# Nanobody replacements against the copper chaperone CopZ

Target, bacterial copper chaperone CopZ: METIKFKVTGMSCEHCVKRVEESVLTINGVEKVKVHLKKGIAKVKYNQQLATPAKINDAVIAAGYEASIVE

Starting nanobody, numbered sequentially along the chain: QVQLVESGGGLVQAGDSLTLSCAASGRSFSDYAMGWFRQHPGKEREFVASIGSIGGFTYYADSVKGRFTISRDDVKNMVYLQMNSLKPEDTAVYYCAARDSEYSPGRPENYKYWGQGTQVTVSS

The structures and binding effects described here are a model's presumably reasonable guesses, not measurements.

## Round 1: G56E

Binder G56, in CDR2, has no steady target contact. What does glutamate do there?

Prediction: A gain, and G56E becomes the reference, the best design so far. E56 forms a salt bridge with R19 on the target's helix, the likely benefit. Binder I54 also reaches R19, and S53 gains hydrogen bonds to target E22. Binder Y59 and R99 lose their bonds to the E22 side chain, and D31 loses its salt bridge to target K18.

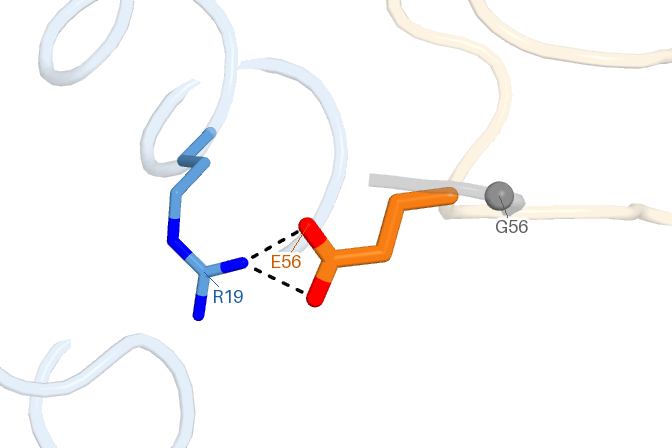
G56E beside target R19, with the old side chain gray, the new one orange and target residues blue. Throughout, dashed lines are the polar contacts of just the one model drawn; the text counts only contacts that most of the models share.

## Round 2: G52S + E102Y

Binder G52, in CDR2, grazes target E22. Binder E102, in CDR3, forms salt bridges with target K32 and K34, pairs backbones with V33 and lies near the like-charged E21. How do serine and tyrosine compare?

Prediction: The pair is disfavored by the calculation. S52 hydrogen-bonds to E22, while Y102 keeps the backbone pairing and rests on both lysines without salt bridges. Binder Y59 loses its hold on target L25 and the E22 backbone. Either replacement could be responsible.

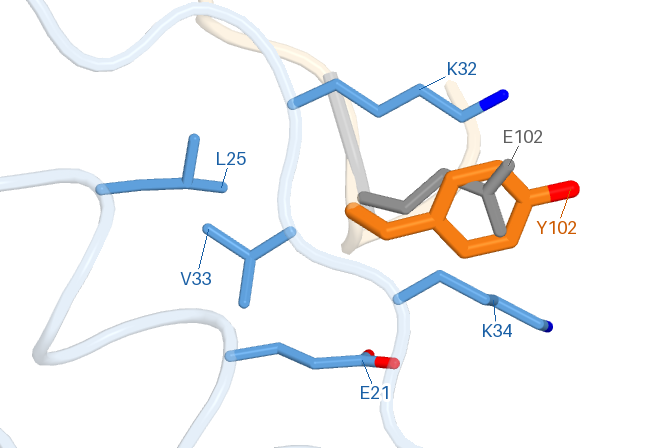
E102Y with target E21, K32, V33 and K34.

## Round 3: F57L

Binder F57, in CDR2, lies against target R19, E22 and S23. What happens with leucine?

Prediction: A large loss, with no reliable placement of the nanobody. The broad, flat ring probably covers this helical surface in a way the smaller leucine cannot.

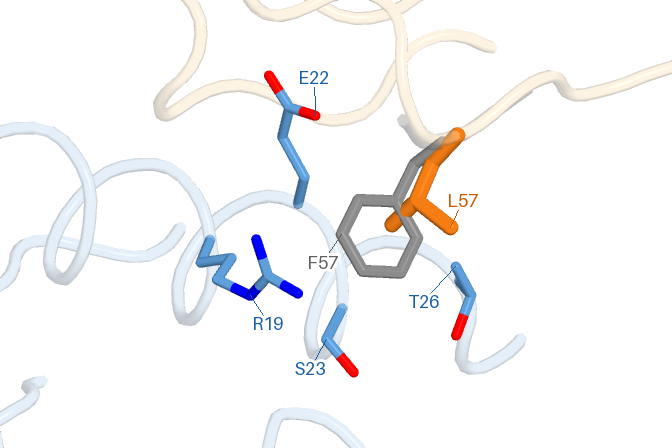
F57L with target R19, E22, S23 and T26.

## Round 4: Y103F + S104T

In CDR3, binder Y103 rests on target K32, while S104 touches target E31 and pairs backbones with it. What follows from removing a hydroxyl and adding a methyl?

Prediction: The pair is predicted to diminish binding sharply, although both positions keep their contacts. Binder S53 loses its bonds to target E22, and D31, Y59 and R99 regain those lost in round 1. These shifts do not clearly explain the result.

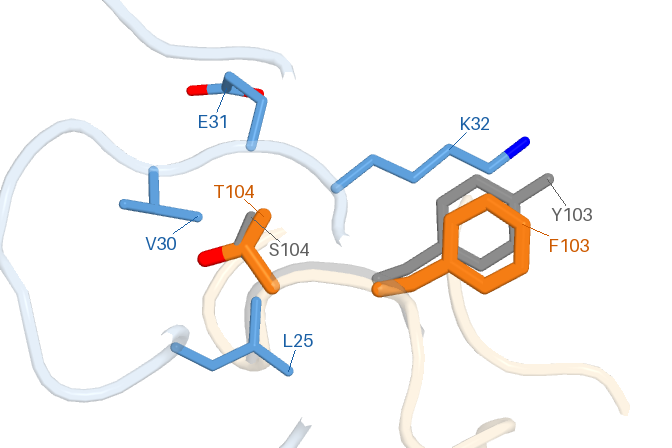
Y103F + S104T with target L25, V30, E31 and K32.

## Round 5: G52K

Binder G52 sits at the edge of target E22. How does a positively charged lysine fare?

Prediction: It is strongly disfavored, and the model finds no convincing complex. Although the charges are complementary, there may be no room for a long side chain.

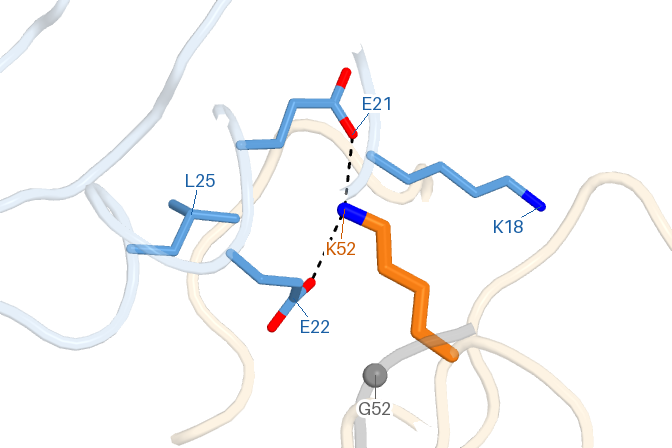
G52K with target K18, E21, E22 and L25.

## Round 6: S53D

Binder S53, in CDR2, hydrogen-bonds to target E22 through both backbone and side chain. What does aspartate change?

Prediction: A large loss, leaving the binding mode uncertain. Aspartate likely puts a repelling negative charge beside E22, where serine could donate a hydrogen bond.

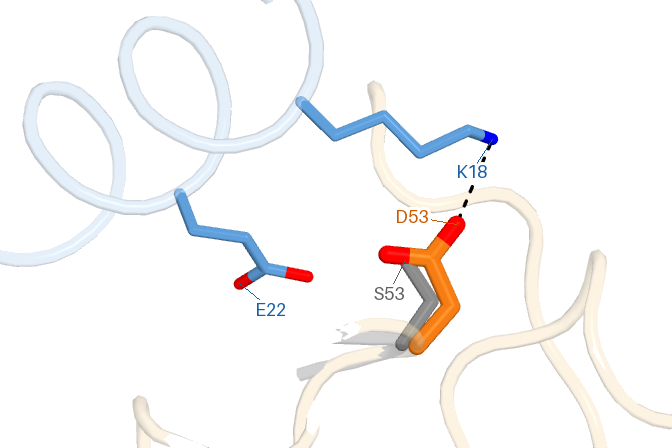
S53D with target K18 and E22.

## Round 7: Y103W

Binder Y103 leans on target K32. Does a larger ring matter?

Prediction: Binding is expected to stay about the same, and the reference stands. W103 leans on the same lysine, so its extra surface apparently adds little.

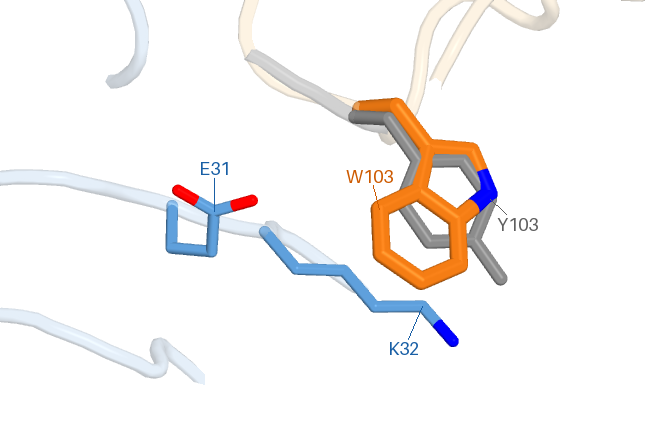
Y103W with target E31 and K32.

## Round 8: E102G

Binder E102 pairs with the backbone of target V33, bridges to K32 and K34, and sits near E21. What if its side chain is removed?

Prediction: The calculation strongly disfavors glycine and gives no dependable pose. Glycine offers no side-chain packing, and its flexibility may loosen the stretch of CDR3 that pairs with the target's strand.

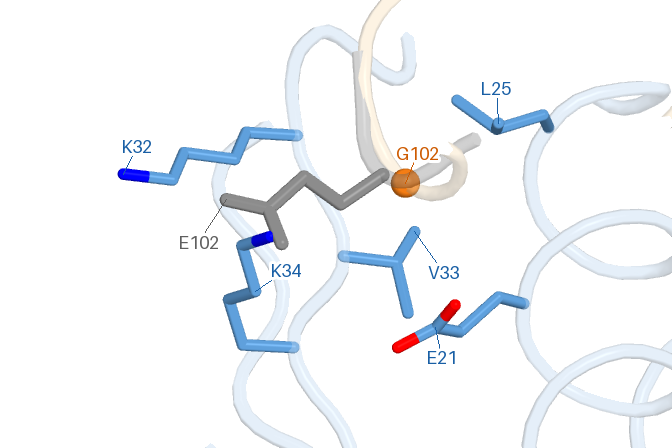
E102G with target E21, K32, V33 and K34.

## Round 9: I54Y

Binder I54, in CDR2, nestles against target H15, K18 and R19. How does tyrosine compare?

Prediction: Essentially no change, so I54 stays. Y54 touches H15 and K18 but not R19, and binder Y59 and R99 bond to target E22 in place of S53. The site seems to accept either bulky residue.

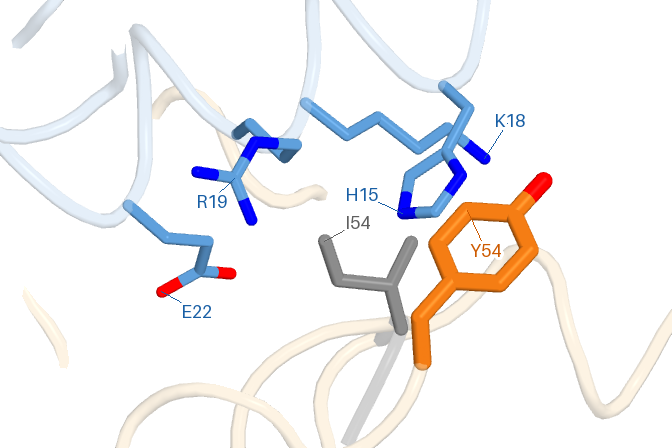
I54Y with target H15, K18, R19 and E22.

## Round 10: G52Y

Binder G52 makes only glancing contact with target E22. What does an aromatic ring do here?

Prediction: It is predicted to diminish binding greatly, and no trustworthy pose emerges. As with lysine, crowding is a plausible cause.

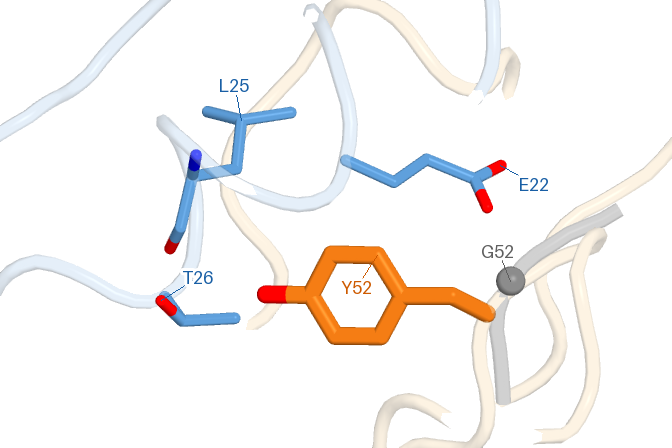
G52Y with target E22, L25 and T26.

## Round 11: G52S

What happens when binder G52, beside target E22, becomes serine with E102 left in place?

Prediction: A large loss, without a well-defined complex. Since even a small side chain is disfavored, the position probably needs glycine's tiny size or backbone freedom. Serine may therefore have contributed to the milder loss in round 2.

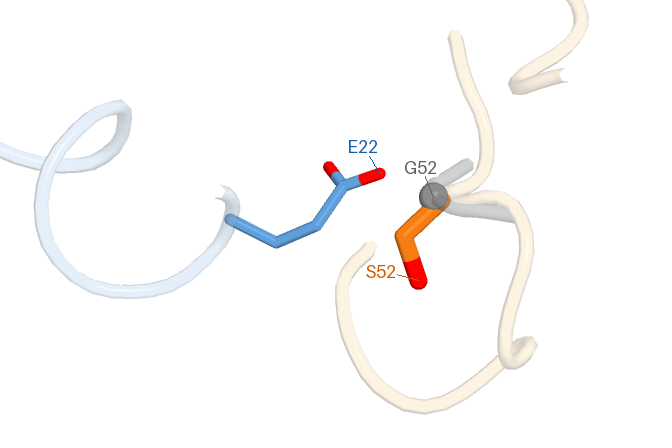
G52S beside target E22.

## Round 12: S104I

Binder S104 touches target E31 and shares a backbone hydrogen bond with it. What is the effect of isoleucine?

Prediction: A loss. I104 still touches E31, but the backbone bond is gone. Binder I54 and Y59 also slip off target K18 and L25, respectively, while F57 gains target T26. The branched side chain may shift how the nanobody sits.

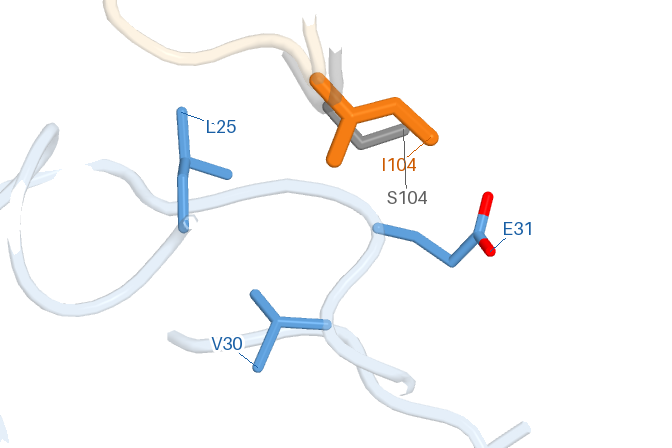
S104I with target L25, V30 and E31.

## Round 13: S104V

How does the shorter valine fare in place of binder S104, against target E31?

Prediction: It is strongly disfavored. The contacts change as with isoleucine, and binder Y59 also loses its bond to the target's E22 backbone. Valine, isoleucine and threonine all branch next to the backbone, which may suit this site poorly, though threonine kept the backbone bond and appeared only in a pair.

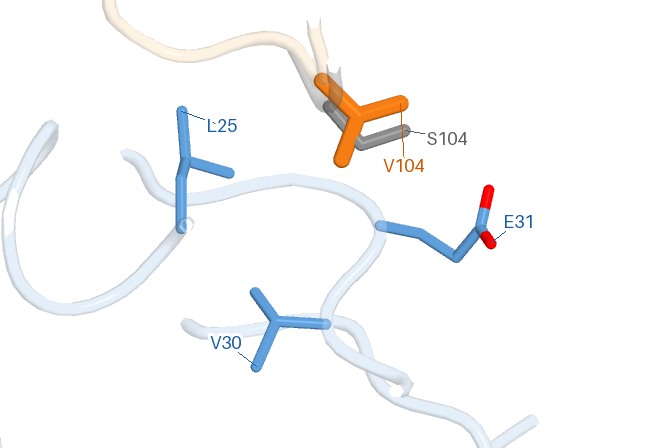
S104V with target L25, V30 and E31.

## Round 14: Y59H + S101E

Binder Y59, in CDR2, bonds to the backbone of target E22 and covers L25 and T26. Binder S101, in CDR3, hydrogen-bonds to target E21 and touches E22. What do histidine and glutamate bring?

Prediction: A large loss, with the nanobody's position unresolved. Histidine may fall short of tyrosine's contacts, and glutamate may be repelled by E21 and E22, but their effects cannot be separated.

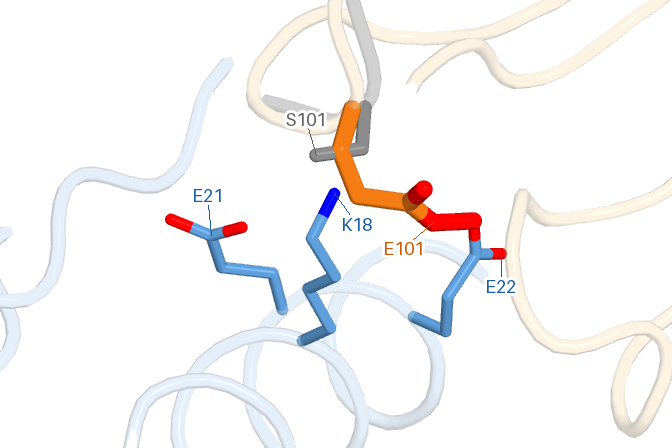
S101E with target K18, E21 and E22.

## Round 15: S53Q

Binder S53 holds target E22 with backbone and side-chain hydrogen bonds. What does a longer, neutral glutamine do?

Prediction: It is predicted to boost binding and joins G56E in the reference. Q53 keeps the backbone bond to E22 and trades the other for packing against target K18. Binder Y103 gains a hydrogen bond to target K32, while S101 leaves E22. Reaching K18 without adding negative charge likely helps.

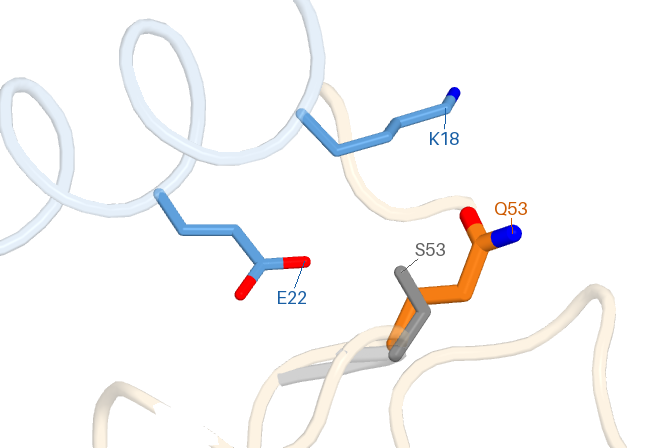
S53Q with target K18 and E22.

## Round 16: E102R + Y103I

Binder E102 still bridges to target K32 and K34, pairs with V33 and lies near E21. Binder Y103 touches and hydrogen-bonds to K32. How do arginine and isoleucine fare together?

Prediction: The pair is favored and enters the reference. R102 keeps the V33 backbone bond and packs against E21, but gives up the salt bridges and approaches the like-charged target K18 and K34. I103 only brushes target L25, E31 and K32. Binder F57 gains packing on target R19, and S101 loses its bond to E21. Relieving repulsion with E21 may help, but the contacts explain the gain poorly, and neither replacement can be credited alone.

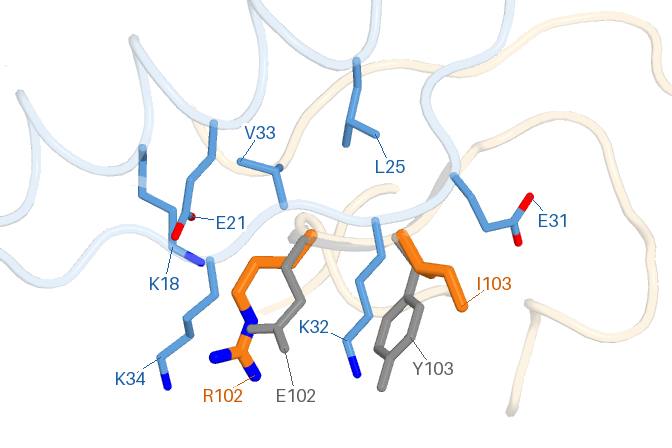
E102R + Y103I with target K18, E21, E31, K32, V33 and K34.

## The best design

The overall best carries S53Q + G56E + E102R + Y103I, a large predicted gain over the start, with a confidently modelled interface.

Final nanobody: QVQLVESGGGLVQAGDSLTLSCAASGRSFSDYAMGWFRQHPGKEREFVASIGQIGEFTYYADSVKGRFTISRDDVKNMVYLQMNSLKPEDTAVYYCAARDSRISPGRPENYKYWGQGTQVTVSS

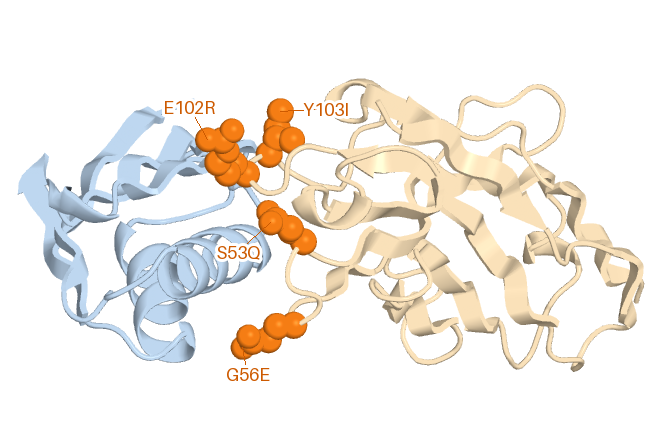
The final complex, with the target pale blue, the binder pale orange and side chains that differ from the start as orange spheres.

## What does CopZ want from a binder?

On the target's helix, the predictions favor an acidic binder residue at 56 facing R19, and a neutral glutamine at 53 that reaches K18 while its backbone bonds to E22. They favor a bulky isoleucine or tyrosine at 54 over H15 and K18, and keeping the aromatic F57 and Y59 along the stretch from R19 to T26. Binder S101 ends up hydrogen-bonded to target K18.

Along the target's strand, the favored designs keep backbone bonds from binder 102 to V33 and from S104 to E31, with binder R107 forming a salt bridge to E31. Position 102 appears to need a side chain, though not necessarily an acidic one. Position 103 accepts tyrosine or tryptophan, and isoleucine alongside R102.

The predictions favor keeping glycine at binder position 52 and avoiding aspartate at 53, leucine at 57, glycine at 102, and valine or isoleucine at 104.